# Mutating a minibinder against a YkgJ family protein

The target is a YkgJ family cysteine cluster protein from Betaproteobacteria.

Target sequence: MPFEHCKVCRKCCHIDEGYPALEIPLLAPEKKQWTRLVIESQCTFLGHEGCSLGDNKPFACEQYPLSFDPKQERYYFDAECPLYEQYQRDLAIDGSDAQIHFLRVRERISNLKKQNNRFLQRNFKLDQAYFDLLDLHVPSKLI

Starting binder sequence: NNDDELEEAIRETLKWMEIHYNAYMIVMNRLEEAEQGGSGESAAAIERDREKAARHARRFERFYRRLMELLAA

Modelled complex:
Amino acid sequence: MPFEHCKVCRKCCHIDEGYPALEIPLLAPEKKQWTRLVIESQCTFLGHEGCSLGDNKPFACEQYPLSFDPKQERYYFDAECPLYEQYQRDLAIDGSDAQIHFLRVRERISNLKKQNNRFLQRNFKLDQAYFDLLDLHVPSKLI
Amino acid sequence: NNDDELEEAIRETLKWMEIHYNAYMIVMNRLEEAEQGGSGESAAAIERDREKAARHARRFERFYRRLMELLAA
Repeated sequence: MPFEHCKVCRKCCHIDEGYPALEIPLLAPEKKQWTRLVIESQCTFLGHEGCSLGDNKPFACEQYPLSFDPKQERYYFDAECPLYEQYQRDLAIDGSDAQIHFLRVRERISNLKKQNNRFLQRNFKLDQAYFDLLDLHVPSKLI
Repeated sequence: NNDDELEEAIRETLKWMEIHYNAYMIVMNRLEEAEQGGSGESAAAIERDREKAARHARRFERFYRRLMELLAA
């Protein structure tokens, strides 16, 4: 949950009734801390102040609300996250929370493209199944 | 090979369409019970369920469109 609003919204950590449990994809270093991380209805790490994992979040959670298609090399945004319009506007503003978040995720994705592209493919496939994804227009200075 | 990838994509799309449809039906059945006066659910709870049903229907439609694209390939 990268923004103050996320403490109130909390949508990224819930699974609606009738859906299969969401198994969060984990990188090898992350598996040292969790054997599996599964959300059946509400994530067990979601506290009153947001995600209790803080900086120890798995990559899949840290990237939210972004999703990355490694085949098309395009970024998407979860349509159900209410911050889409603000995030889209703020990407163009140097030092904004959105820009800082995007650049952090981009750097991690850049490394994963070299080291574990299969993880990026699996992660995007899961994102497509659970989220309605909107196109994100990334300013050219951030590419 | 490409035929195997297409068949897997179709199968997975159908699986998710069924998942979204079943989730939609769960909520619609609950709404029907509430309208018959059975549960005593609040107006707010009913409205939240209507919003959930709409979301599940939109997800179903998205996967239906994806299926149509795969079949046209």

All structures and changes in binding described here are computed, not measured.

1. What does F63D do in the binder's second helix? Predicted binding is about the same as for the starting design, which remains the reference. Phe63 rests against target Ala129, whereas Asp63 has no steady partner, and binder Glu12 loses its salt bridge to target Lys125. Neither contact appears essential here.

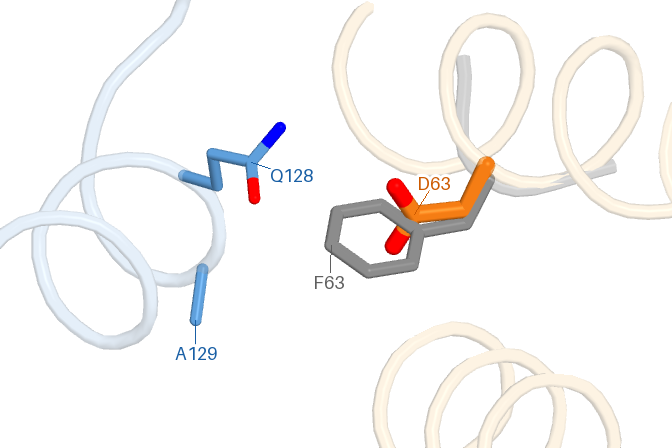
F63D near target Gln128 and Ala129, with the old side chain gray, the new one orange and target residues blue. Here and below, any dashes link polar atoms that lie close in one sampled model; the description keeps to bonds found in a majority of the models.

2. How does H20N/E41A, in the first helix and a loop, compare? It comes out far ahead in the prediction and becomes the reference. Asn20, like histidine, packs against and hydrogen-bonds to target Tyr19, while position 41 has no steady contact before or after. Binder Arg55 gains a salt bridge to target Asp132 and a hydrogen bond to the target backbone at Tyr130, and binder Arg59 bonds to that backbone at Ala129. Binder Glu12 leaves target Lys125, and binder His56 loses its hydrogen bond to Tyr19. The smaller asparagine may let the helices settle differently, but neither mutation can be credited alone.

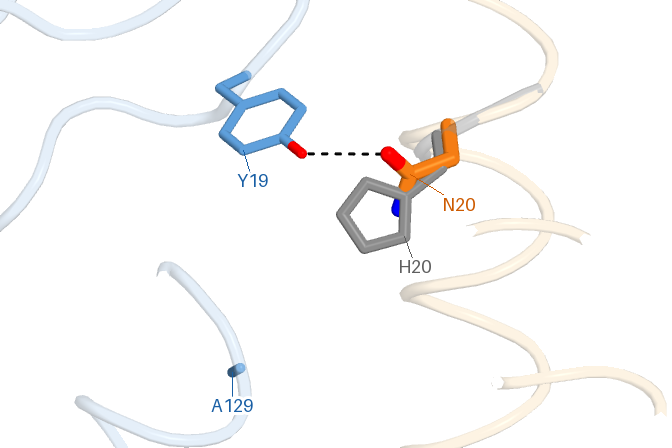
H20N beside target Tyr19 and Ala129.

3. What follows from R59M in the second helix? The prediction hardly moves, so the reference stays. Arg59 hydrogen-bonds to the target's Tyr19 and backbone and forms a salt bridge with its Asp132. Methionine instead lies against target Phe131 and Asp132. Binder Arg58 gains a salt bridge to Asp132, while binder Arg55 loses its own, along with its bond to target Tyr130. These exchanges may roughly cancel.

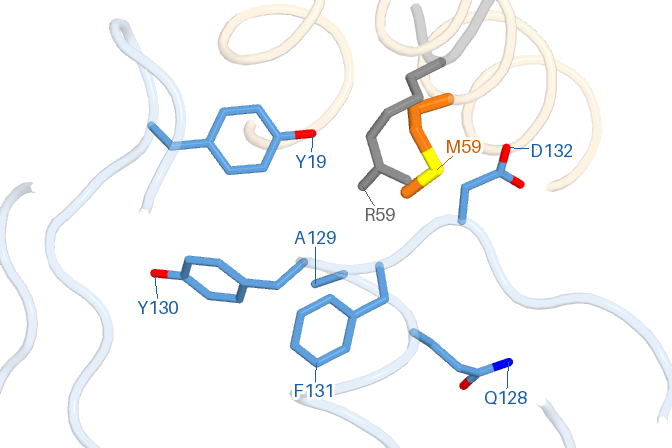
R59M among target Tyr19, Ala129, Phe131 and Asp132.

4. How does A23F/F63L, with a mutation in each helix, fare? It brings a large predicted loss and is dropped. Ala23 sits against target Tyr19 and Phe63 only grazes target Ala129, but the mutant cannot be placed reliably. A bulky ring at 23 may crowd Tyr19, although the two mutations are not separated.

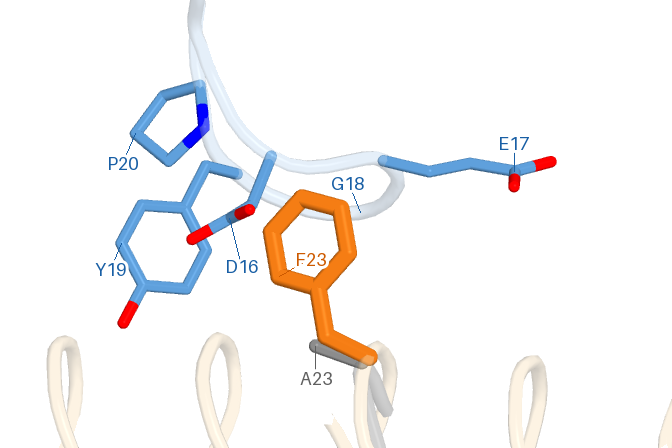
A23F laid onto the reference pose, near target Glu17, Tyr19 and Pro20.

5. What about A23P on its own? This mutant is expected to be a far weaker binder, and alanine stays. The fit against target Tyr19 gives way to an uncertain binding arrangement. Proline lacks the backbone hydrogen that helical bonding needs, so it probably distorts the first helix.

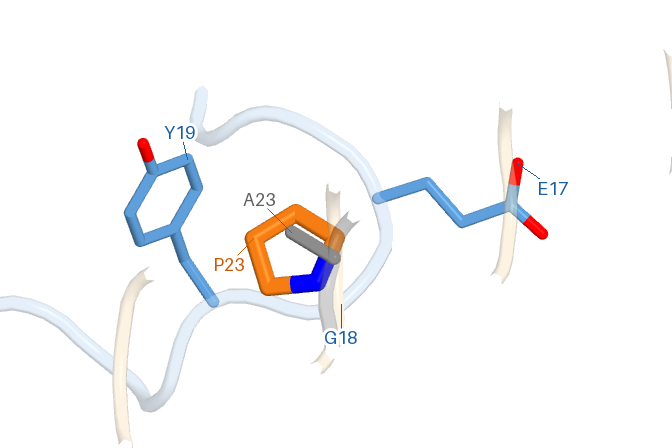
A23P beside target Glu17, Gly18 and Tyr19.

6. Does R55K, exchanging positive side chains in the second helix, matter? Predicted binding is stronger, making this the reference. Lys55 keeps the salt bridges to target Asp16 and Glu80 but gives up arginine's links to target Asp132 and Tyr130. Binder Arg62 now packs against Asp132 and loses its backbone bond to target Gln128. Lysine's compact charged tip may suit the acidic patch at Asp16 and Glu80 better.

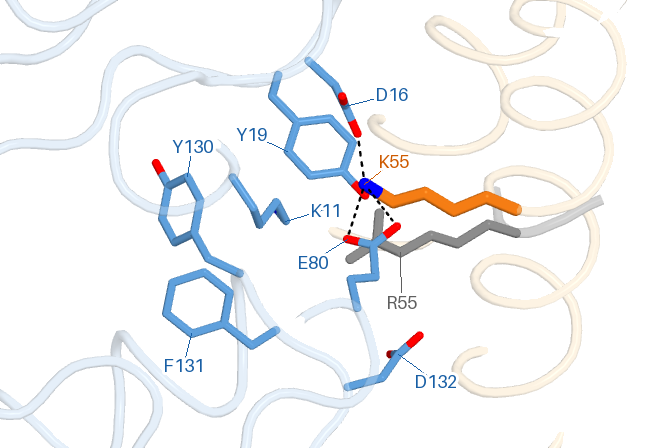
R55K among target Asp16, Glu80, Tyr130 and Asp132.

7. What happens when R30Y/R59Y puts a tyrosine in each helix? The mutant falls far behind in the prediction and is set aside. Arg30 pairs with target Glu17 and Arg59 with target Asp132, while no dependable pose emerges with the tyrosines. Lost charge or added ring bulk could be responsible, at either position.

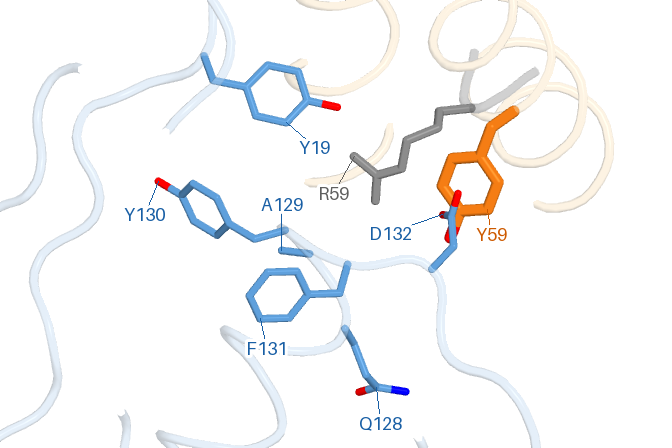
R59Y overlaid on the reference pose, near target Tyr19, Phe131 and Asp132.

8. What does R59M do with Lys55 in the binder? It gives a predicted gain and is carried forward. Met59 again trades arginine's polar bonds for packing against target Phe131 and Asp132, and binder Arg58 again pairs with Asp132. This time binder Lys55 gains a backbone hydrogen bond to target Tyr130, and binder Phe63 settles against target Ala129. Only position 55 distinguishes this mutant from the third, so methionine's value seems to depend on that neighbor.

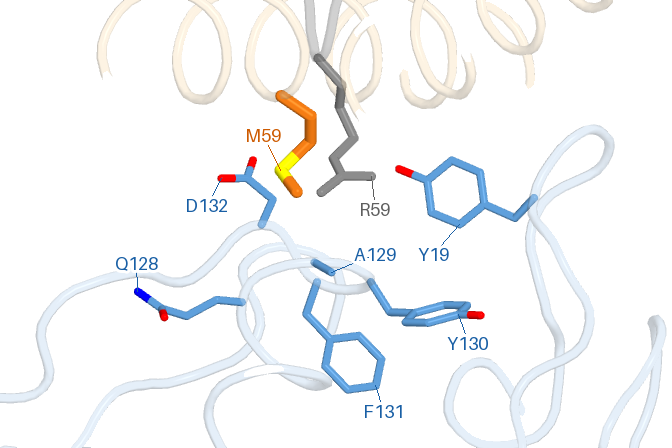
R59M with target Tyr130, Phe131 and Asp132 nearby.

9. Does the larger ring of F63W make a difference? Predicted binding is essentially unchanged, and Phe63 stays. Either ring leans on target Ala129, suggesting that extra bulk finds little more to cover. A new salt bridge from binder Glu51 to target Lys11 brings no evident benefit.

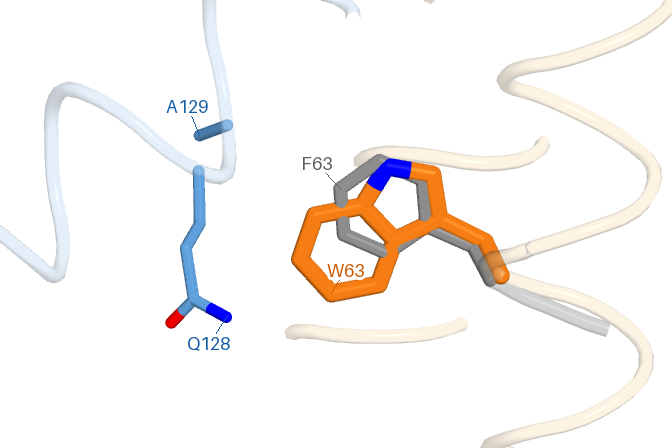
F63W beside target Gln128 and Ala129.

10. What is the effect of M59V? Predicted binding is weaker, so the reference keeps methionine. Valine touches target Asp132 but no longer target Phe131, and binder Arg62 exchanges its Asp132 salt bridge for a backbone bond to target Gln128. The short, branched side chain probably lacks the reach of methionine or arginine.

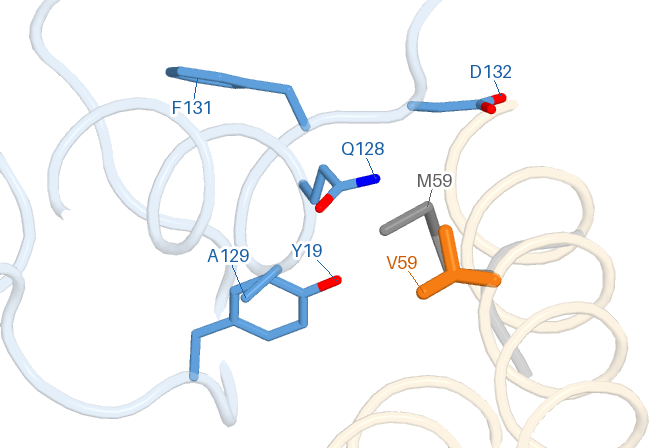
M59V near target Gln128, Phe131 and Asp132.

11. What comes of adding a charge to the first helix with N29R? The mutant is level with the reference in the prediction and is not kept. Neither side chain steadily touches the target, so the charge apparently finds no partner.

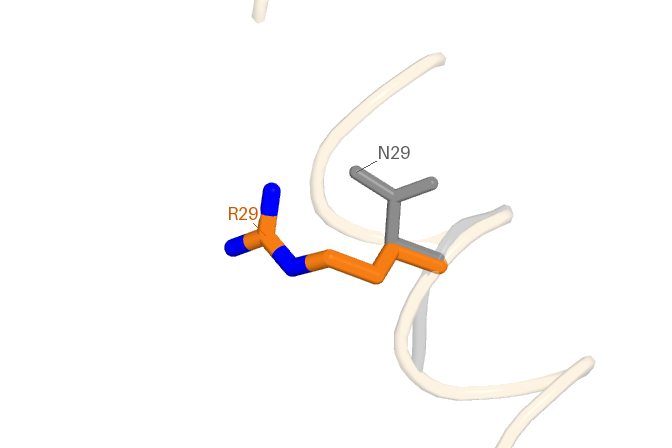
N29R, with no target residue close enough to draw.

12. How does H56R in the second helix turn out? The predicted loss is large, and histidine is retained. His56 nestles against target Asp16 and Tyr19, whereas the mutant has no trustworthy placement. Although arginine could attract aspartate, its length may not fit the space that the compact ring occupies.

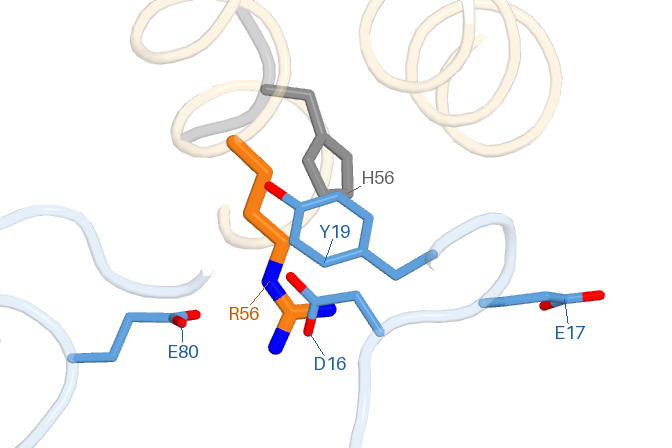
H56R laid onto the reference pose, near target Asp16, Tyr19 and Glu80.

13. Does reversing a charge with R48E change anything? Binding is expected to be much the same, and the reference stands. This second-helix position makes no lasting target contact with either charge, which likely explains its tolerance.

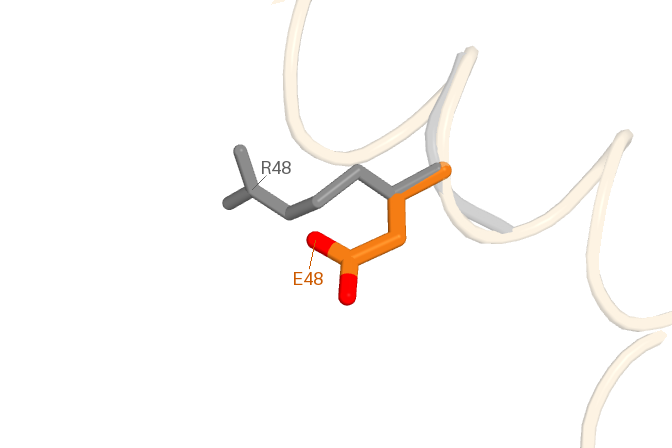
R48E, with no target residue near enough to show.

14. Where does T13S/F63W land? It roughly ties with the reference in the prediction, and neither mutation is kept. Position 13, in the first helix, has no steady target partner as threonine or serine, and Trp63 simply repeats phenylalanine's contact with target Ala129.

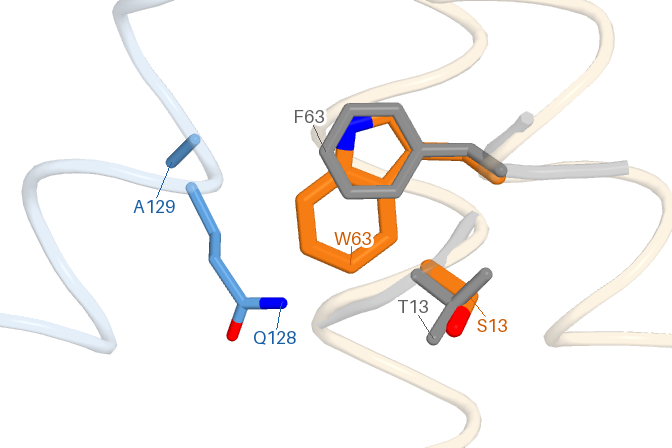
T13S/F63W, shown with target Gln128 and Ala129.

15. What does R58N do in the second helix? Predicted binding is far weaker, so arginine stays. Arg58 forms a salt bridge with target Asp132, and the mutant's position on the target is uncertain. Short, neutral asparagine cannot supply that bridge, which may matter especially now that binder position 59 is uncharged.

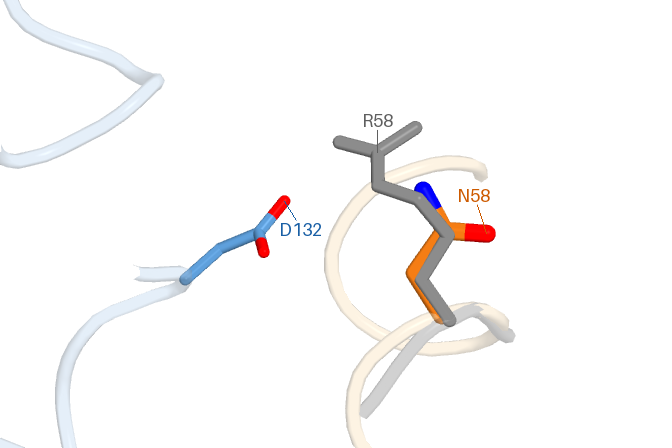
R58N overlaid on the reference pose beside target Asp132.

16. How does trimming the first helix's Ile19 with I19V play out? There is no clear predicted gain or loss, and isoleucine remains. Valine preserves the packing against target Tyr19 and Pro20, so the extra carbon seems dispensable.

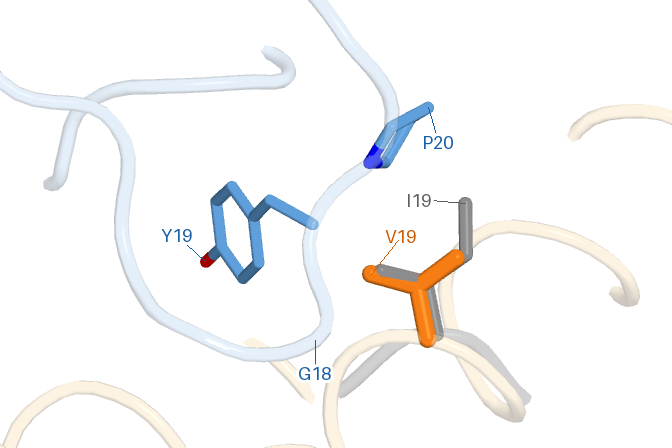
I19V against target Gly18, Tyr19 and Pro20.

17. What about D3E, near the start of the first helix? The prediction is about even, leaving the reference as it is. Both residues are acidic, and neither engages the target consistently.

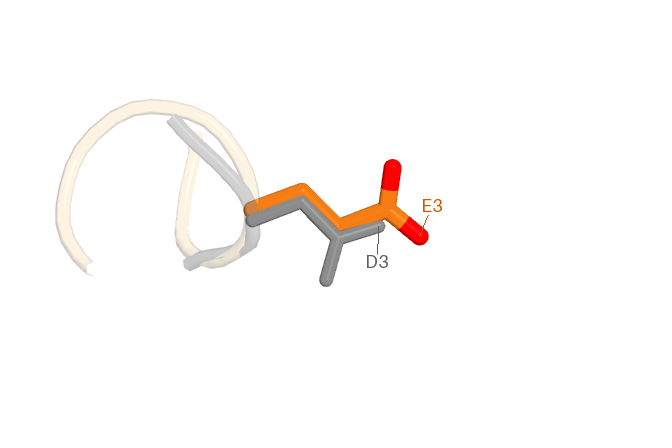
D3E, with no target residue within drawing range.

18. What does a ring at position 20 do in N20Y? The mutant is expected to bind about equally well and is not adopted. Tyr20 still packs against target Tyr19 but hydrogen-bonds to the target backbone at Ala129 instead, while binder His56 regains its bond to Tyr19. Small size at position 20 is therefore unlikely to explain the second mutant's gain by itself.

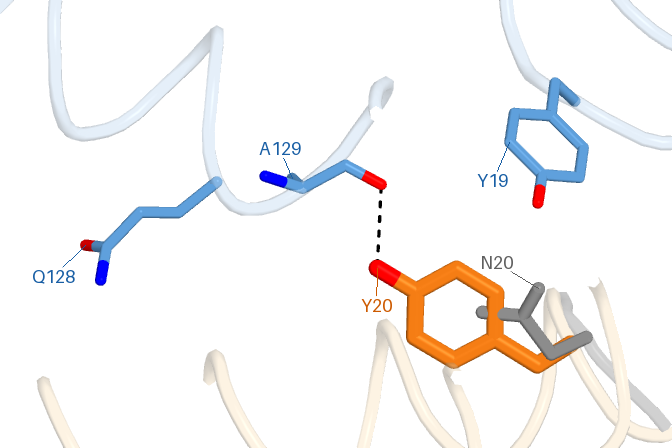
N20Y beside target Tyr19, Gln128 and Ala129.

The best design overall is the eighth mutant, which carries H20N/E41A/R55K/R59M and comes out far ahead of the start in the prediction.

Final binder sequence: NNDDELEEAIRETLKWMEINYNAYMIVMNRLEEAEQGGSGASAAAIERDREKAAKHARMFERFYRRLMELLAA

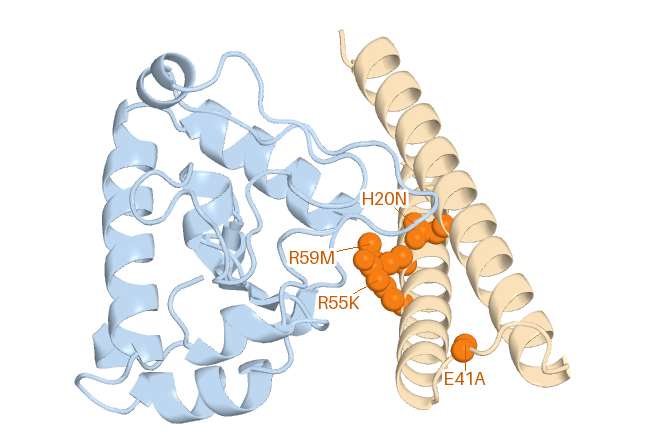
The final complex, with the target pale blue, the binder pale orange and side chains that differ from the start as orange spheres.

The predictions favor a binder that fits closely around target Tyr19, using Trp16, Ile19, Asn20, Ala23 and His56. Valine also serves at 19, and tyrosine at 20, where both it and asparagine pack and hydrogen-bond. Around this center, positive side chains meet the target's acids: binder Arg30 pairs with Glu17, binder Lys52 and Lys55 with Asp16 and Glu80, and binder Arg58 and Arg62 with Asp132. Lysine is preferred at 55, and alongside it a long, flexible methionine at 59 that reaches target Phe131.

In the binder, the predictions disfavor proline at 23, arginine at 56, asparagine at 58 and valine at 59. Phenylalanine at 23 and tyrosines at 30 and 59 are also suspect, though seen only in double mutants. Position 63 tolerates quite different side chains, and the mutations at 3, 13, 29 and 48, which lack steady target contacts, offer no predicted gain.